The target is a bacterial thioredoxin, with the sequence: MVKDINAEEYEQIKDSKNTVVIDFHATWCGPCKILSPILEELQGEMNDVEFVKLDVDQFPEISGANQVMGVPTVVILKDGEIKERFVGVQPKEVIKEKILAIS

The starting binder is a 119-residue nanobody (VHH), with the sequence: QLQLVETGGGLVKPGGSLRLSCVVSGFTFSNYYDAWVRQAPGKELEWVSSIESSNREIYYEDSVKGRFTISTDNAKNTLYLQMSSLKPEDTAVYYCARVDEEDWTRVYWGQGTQVTVSS

In silico complex, binder last:
Amino acid sequence: MVKDINAEEYEQIKDSKNTVVIDFHATWCGPCKILSPILEELQGEMNDVEFVKLDVDQFPEISGANQVMGVPTVVILKDGEIKERFVGVQPKEVIKEKILAIS
Amino acid sequence: QLQLVETGGGLVKPGGSLRLSCVVSGFTFSNYYDAWVRQAPGKELEWVSSIESSNREIYYEDSVKGRFTISTDNAKNTLYLQMSSLKPEDTAVYYCARVDEEDWTRVYWGQGTQVTVSS
């Protein structure tokens, strides 16, 4: 399961040496509910990539620091730096290609 | 073996109407999240509308509000998208999708149906 993380967990994972995929989501967000299971499938296929999600209503300061302007927004980090940001639902294979290009 | 099959696409003039159907067959879930997602030529996927069976909540993307209506017929295990006041910008392949509300780990997709809005 892609873990819904808190602020302390975010502080730990943002500096991971692994590729990190952060799904910024909200419980009221229809398209988030399609993206979430796509990322679950990818987590099962990509064992060396860290997948997490973070609720923008609970942690607006973290969302703002990542320049999240709407939900869902996916941010891909490598070595603590944002390498990719996209908004909305994407096909699983498109997301996978973006992750592989960064890793 | 869950299968989703879309029908009802076609060519229609601006201002026209179409009703898309998505027949779901095979094993199904006690509660499910159903969605319509579209992809215009050369564009990324765009979520259009969804309905949650557990709480009956319905959501629409802003550009289709007031023009599109999502609905279900549980007796026929069918999801619908009634589209009216169609615009050239609505031209896309429309996919239906279903997710198990108790698992959220997989999306079941249909093959898509083409909607073309042109003079």
């Amino acid at each position: 399961m892609v873990k819904d993380i808190n602020a302390e967990e975010y502080e730990q994972i943002k500096d991971s040496k692994n590729t990190v995929v952060i799904d910024f989501h909200a419980t009221w967000c229809g398209p988030c509910k399609i993206l979430s299971p796509i990322l679950e499938e990818l987590q099962g296929e990509m064992n060396d990539v860290e997948f997490v999600k973070l609720d923008v209503d609970q942690f607006p300061e973290i969302s703002g620091a990542n320049q999240v302007m709407g939900v869902p927004t996916v941010v891909i980090l490598k070595d603590g730096e944002i390498k990719e940001r996209f908004v909305g639902v994407q096909p699983k294979e498109v997301i996978k290609e973006k992750i592989l290009a960064i890793s | 073996q869950l299968q989703l099959v879309e029908t009802g696409g076609g060519l229609v003039k601006p201002g026209g109407s179409l009703r898309l159907s998505c027949v779901v067959s095979g094993f199904t879930f006690s509660n499910y999240y159903d969605a319509w997602v579209r992809q215009a030529p050369g564009k990324e996927l765009e979520w259009v509308s969804s309905i949650e069976s557990s709480n009956r909540e319905i959501y629409y993307e802003d550009s289709v509000k007031g023009r599109f209506t999502i609905s279900t017929d549980n007796a026929k295990n069918t999801l619908y998208l009634q589209m009216s006041s169609l615009k050239p910008e609505d031209t896309a392949v429309y996919y239906c999708a279903r997710v198990d509300e108790e698992d959220w780990t997989r999306v079941y997709w249909g093959q898509g149906t083409q909607v073309t809005v042109s003079s």

The site is a helical stretch of the target running from Gly30 to Glu41, together with a neighboring loop that carries Val89, Gln90 and Pro91. Target residues Pro31, Ile34 and Pro37 offer a nonpolar surface, bordered by positive Lys33 and negative Glu40 and Glu41. Numbering is sequential along each chain and follows no antibody scheme.

In the starting complex, binder Tyr33 in CDR1 hydrogen-bonds to the backbone of target Gly30 and lies against Lys33 and Ile34, while binder Ala35 also meets Ile34. Glu52 in CDR2 forms a salt bridge with target Lys33. From CDR3, Trp104 contacts target Lys33, Thr105 contacts Glu40, and Val99 and Val107 rest on Pro37, with Val107 adding a backbone hydrogen bond to Glu41. In the binder's framework, Trp47 covers target Gly30 and Pro31, and Glu44 and Leu45 engage the target's loop.

All structures and effects on binding described here are computed, not measured. Each mutant is made from the parent sequence, meaning the best design up to that point, and replaces it only if predicted to bind better.

The Y33Q, W104Q mutant is set against the starting sequence, and its predicted binding is far inferior. Both of the binder's aromatic rings lie against target Lys33 in the parent, and Tyr33 also supplies the hydrogen bond to Gly30. With two glutamines, no reliable binding geometry emerges. Losing broad ring surfaces is a plausible cause, though the two mutations cannot be judged separately.

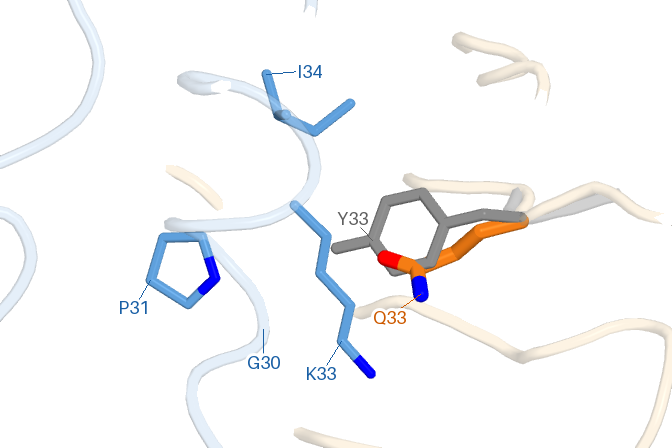
Y33Q is laid onto the parent's pose beside target Gly30, Pro31, Lys33 and Ile34, with the old side chain gray, the new one orange and target residues blue. In every panel, a dashed line is a polar contact in that particular model; the discussion ignores those that don't recur across predictions.

Predicted binding after D103T is stronger, and this mutant becomes the parent sequence. Neither aspartate nor threonine at this CDR3 position keeps a steady contact with the target, and nearby binder Thr105 stops pressing on target Glu40. The contacts do not explain the gain, which may come from a change in the loop's preferred shape.

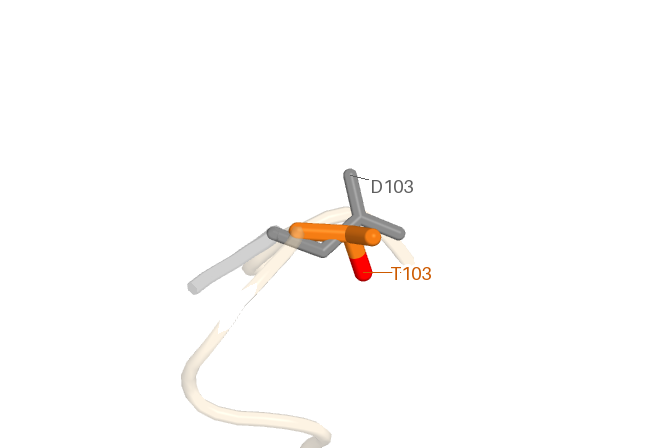
D103T is shown with no target residue near enough to draw.

Carrying A97V and T105I, the modelled complex appears much less stable than that of the parent sequence. Both CDR3 residues make only glancing contact in the parent, Ala97 with target Ile34 and Thr105 with target Pro37, Glu40 and Glu41. The mutant cannot be placed with confidence, which suggests that at least one position has little room for a larger branched side chain.

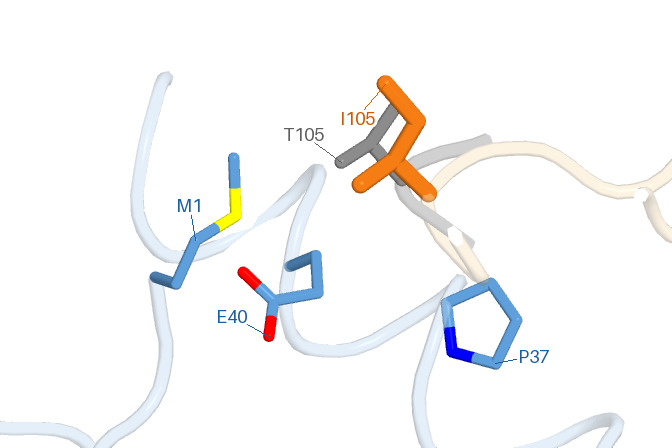
T105I is shown with target Met1, Pro37 and Glu40.

The T105M mutant is compared with the parent sequence, and its computed binding is inferior. Methionine reaches far enough to lie against target Glu40, which threonine only brushes. The added contact brings no net benefit, perhaps because a nonpolar chain is a poor partner for a carboxylate that prefers water.

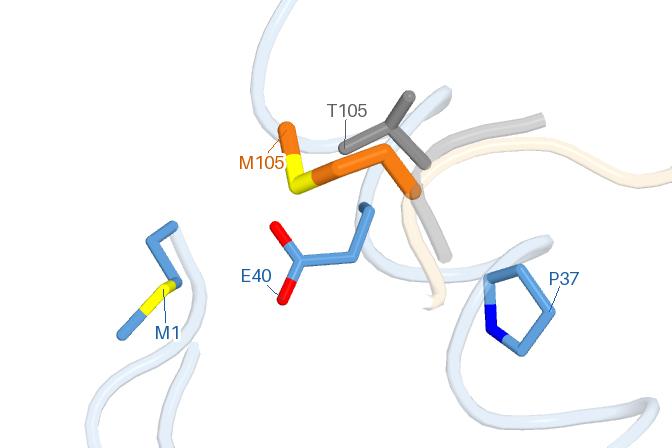
T105M appears beside target Met1, Pro37 and Glu40.

Binding after W104Y and R106K is predicted to be stronger, and both CDR3 mutations pass into the parent sequence. Tyr104 keeps an aromatic ring against target Lys33, as tryptophan does. Lys106 retains arginine's contact with target Glu41 and adds a salt bridge to it. That charge pair is a reasonable explanation, but neither mutation is tested alone.

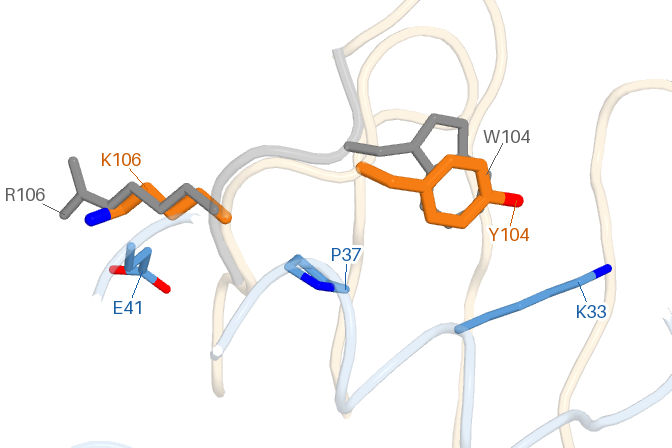
W104Y and R106K are shown with target Lys33, Pro37 and Glu41.

With Y59W and A97F, the predicted complex appears far less stable than the parent's. In the parent, Tyr59 of CDR2 grazes target Lys33, and binder Ala97 grazes target Ile34. Both mutations add bulk, and the mutant has no well-defined position on the target. Crowding is a likely cause, either at the interface or within the nanobody itself.

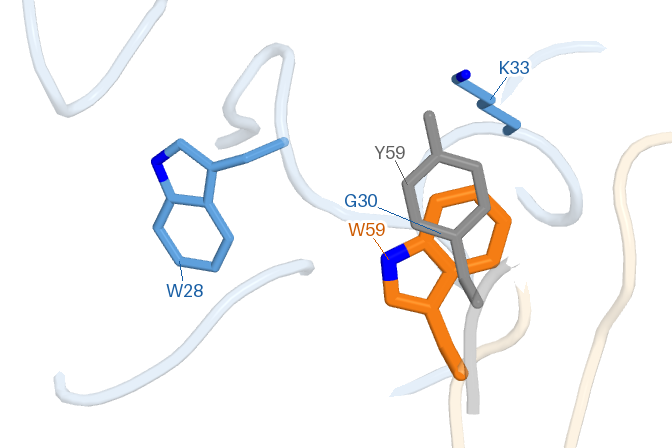
Y59W is shown with target Trp28, Gly30 and Lys33.

Set against the parent sequence, the Y33D, T105V mutant has far inferior predicted binding. Binder Tyr33 spans target Gly30, Lys33 and Ile34 and hydrogen-bonds to the backbone, a job that a short, charged aspartate is unlikely to do. Valine keeps the shape of the lightly engaged binder Thr105 but lacks its hydroxyl. No dependable structure results, and either change could contribute.

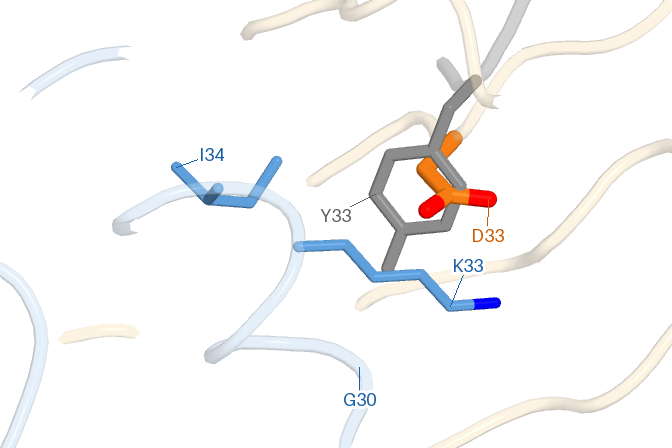
Y33D appears with target Gly30, Lys33 and Ile34.

Computed binding after T103N is weaker. Binder Thr103 just reaches target Met1 in this parent, whereas asparagine holds no lasting contact, and binder Thr105 settles back against target Glu40. Since asparagine is also neutral, threonine's advantage over aspartate is probably more than the removal of a charge. Its branched shape may suit the loop.

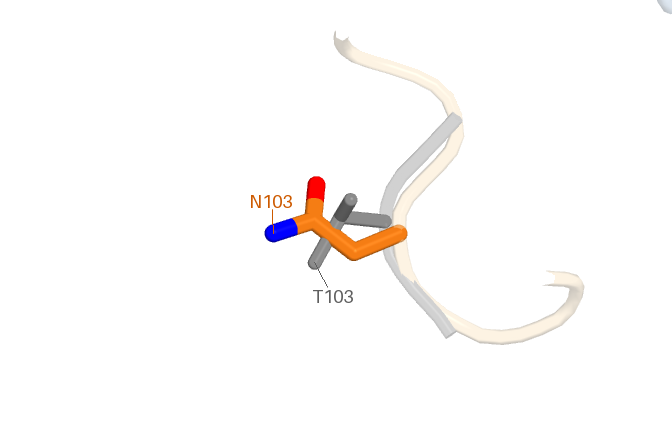
T103N is shown with no target residue within drawing range.

Carrying Y104H and T105N, the modelled complex appears much less stable than the parent's. Histidine offers a smaller, more polar ring where binder Tyr104 lies along target Lys33, and asparagine replaces a threonine that skims target Met1, Pro37, Glu40 and Glu41. The mutant's placement is too uncertain to yield contacts, so the loss cannot be assigned to either mutation.

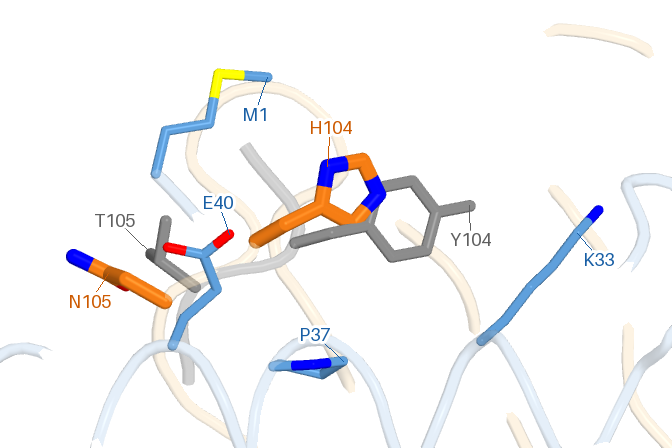
Y104H and T105N are shown with target Met1, Lys33, Pro37 and Glu40.

The T105E, K106R mutant is weighed against the parent sequence, and its predicted binding is inferior. Binder Arg106 still lies against target Glu41, but the salt bridge made by lysine is gone. Binder Glu105 keeps threonine's faint contacts while bringing a negative charge near target Glu40 and Glu41. Lost attraction, new repulsion or both could account for the result.

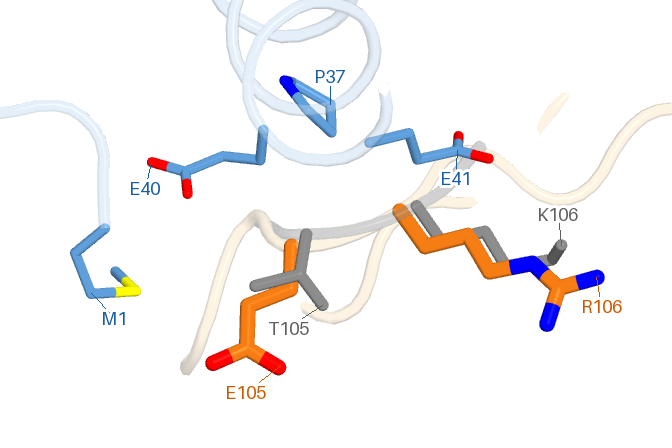
T105E and K106R appear beside target Met1, Pro37, Glu40 and Glu41.

Binding after E52D is expected to be weaker. The shorter acid in CDR2 still forms the salt bridge with target Lys33, but binder Tyr104 loses its contact with that lysine. One reading is that the lysine must shift to reach aspartate, whereas glutamate lets it meet both the charge and the ring.

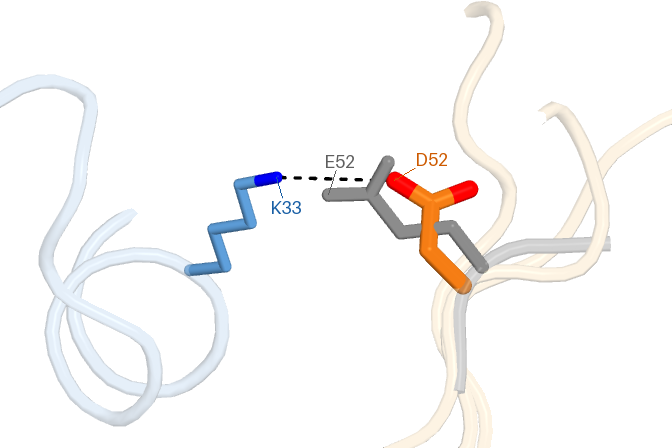
E52D is shown with target Lys33.

With Y104I and T105K, the computed complex appears far less stable than the parent's. Isoleucine removes the binder's ring from target Lys33, and lysine puts a long, charged chain where threonine makes only light contact. Although a positive charge might seem suited to target Glu40 and Glu41, the pair gives no credible bound arrangement.

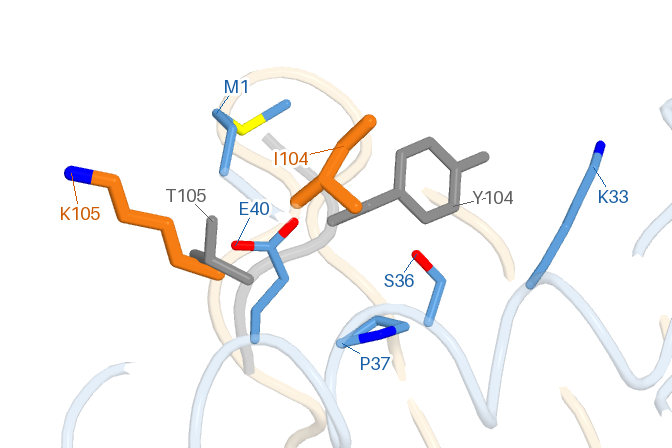
Y104I and T105K are shown with target Met1, Lys33, Ser36, Pro37 and Glu40.

The V99Y mutant is set against the parent sequence, and its modelled binding is far inferior. Val99 in CDR3 makes a compact nonpolar contact with target Pro37. With tyrosine there, the binder no longer docks in a definite way, probably because the ring is too large for the space against the helix.

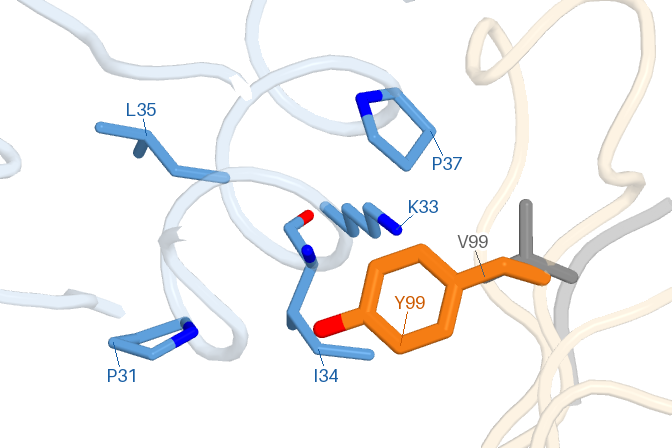
V99Y is laid onto the parent's pose, with target Pro31, Lys33, Ile34, Leu35 and Pro37.

Predicted binding after A97I and K106N is much weaker. In the parent, binder Ala97 sits at the edge of target Ile34, and binder Lys106 pairs with target Glu41. Isoleucine adds bulk at the first position, and neutral asparagine cannot form a salt bridge at the second. The mutant's structure is uncertain, and the share of each mutation is unknown.

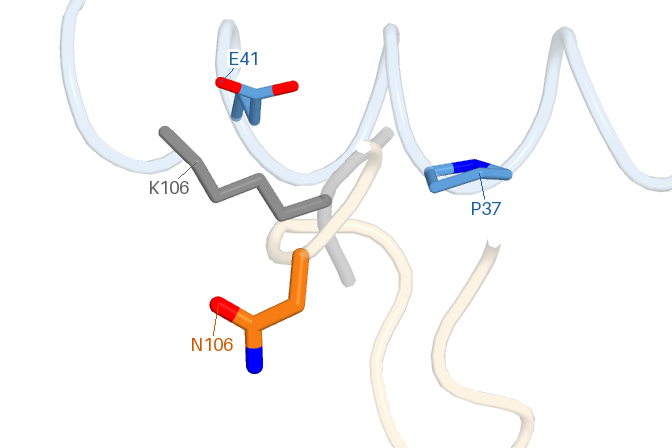
K106N is laid onto the parent's pose, with target Pro37 and Glu41.

Carrying T105L and V107I, the modelled complex appears much less stable than the parent's. Binder Val107 rests on target Pro37 and makes a backbone hydrogen bond to Glu41, while binder Thr105 only brushes that part of the helix. The enlarged pair finds no trustworthy fit. Extra volume at either position may hold CDR3 away from the target.

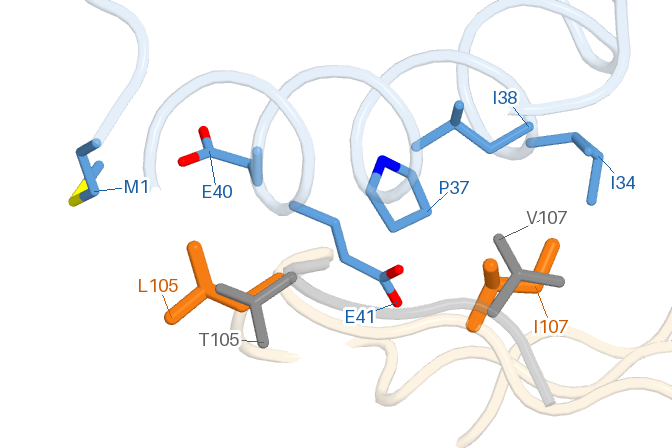
T105L and V107I appear with target Met1, Ile34, Pro37, Ile38, Glu40 and Glu41.

Compared with the parent sequence, the E57N, Y104W mutant has superior predicted binding and takes its place. Position 57 in CDR2 has no persistent target contact as either residue. The restored binder Trp104 lies against target Lys33 as tyrosine does, and binder Tyr59 gains a contact with target Gly30. The larger ring or a small adjustment of CDR2 could be responsible, and the pairing leaves the question open.

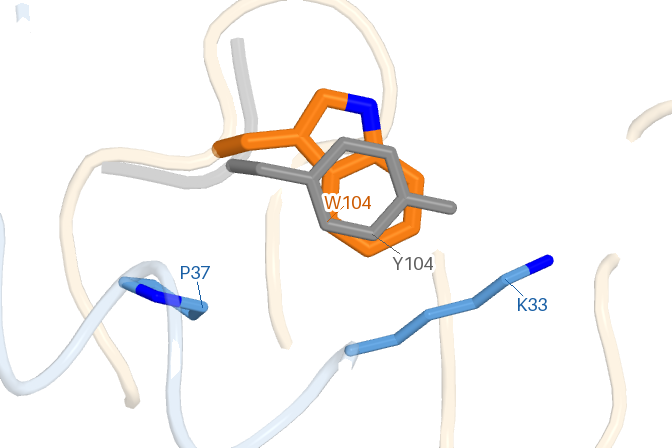
Y104W is shown with target Lys33 and Pro37.

Binding after V99L is computed to be much weaker. Leucine is nonpolar like the binder valine that sits on target Pro37, but it is one carbon larger and branches farther from the backbone, and no clear binding mode survives. Together with V99Y, this suggests that the position depends on a close fit of size and shape.

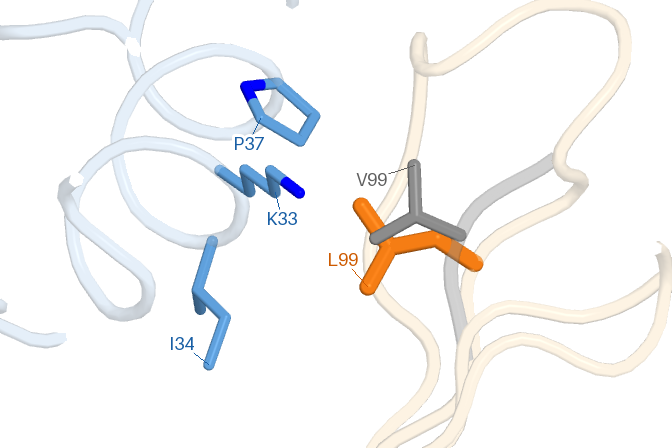
V99L appears beside target Lys33, Ile34 and Pro37.

With Y33H and T105I, the predicted complex appears far less stable than the parent's. Histidine keeps a ring but lacks the reach and hydroxyl of binder Tyr33, which contacts target Gly30, Lys33 and Ile34. Isoleucine adds nonpolar bulk where binder Thr105 skims target Pro37, Glu40 and Glu41. The mutant cannot be positioned reliably, and either mutation may be the cause.

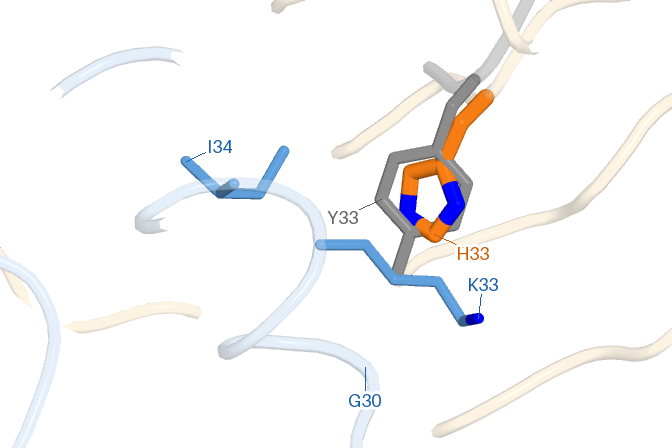
Y33H is shown with target Gly30, Lys33 and Ile34.

The best design overall carries E57N, D103T and R106K, with position 104 back at its original tryptophan, and is predicted to bind far better than the start. Its sequence is: QLQLVETGGGLVKPGGSLRLSCVVSGFTFSNYYDAWVRQAPGKELEWVSSIESSNRNIYYEDSVKGRFTISTDNAKNTLYLQMSSLKPEDTAVYYCARVDEETWTKVYWGQGTQVTVSS

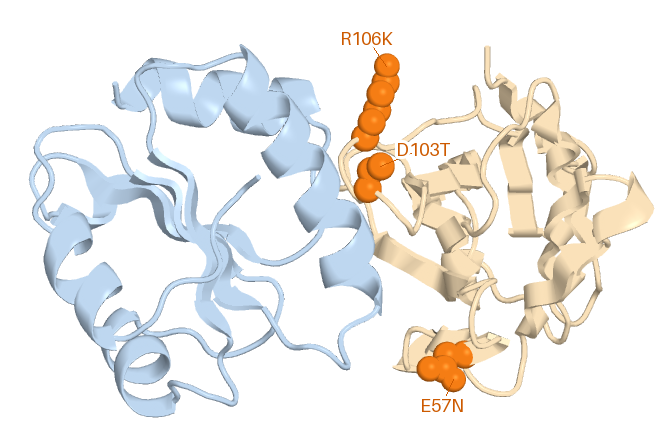
The whole final complex shows the target in pale blue and the binder in pale orange, with the side chains that differ from the start as orange spheres.

The predictions favor a binder that surrounds target Gly30 and Lys33 with aromatic rings and one well-placed acid. In the confidently modelled final interface, binder Tyr33 hydrogen-bonds to the Gly30 backbone, and binder Tyr59 lies on Gly30 and hydrogen-bonds to Lys33. Binder position 52 does better with glutamate than aspartate as the lysine's charge partner, and position 104 holds tryptophan or tyrosine in every favored design. Binder Ala35 and Trp109 cover target Ile34, Trp47 covers Gly30 and Pro31, and Leu45 meets the loop from Val89 to Pro91, though none of these four is varied.

Around target Pro37, the predictions favor compact binder side chains, most clearly Val99, with Val107 beside it. Lysine is the apparent preference at binder position 106, facing target Glu41, although it is never tested alone and its salt bridge is not seen in the final model. Threonine is favored at binder positions 103 and 105 despite making little contact.

The changes to avoid in the binder are enlarging Val99, shortening Glu52 and lengthening Thr105 merely to touch target Glu40. On the less direct evidence of double mutants, the predictions also disfavor replacing Tyr33, giving up the large ring at 104, and adding bulk at Ala97 or Val107.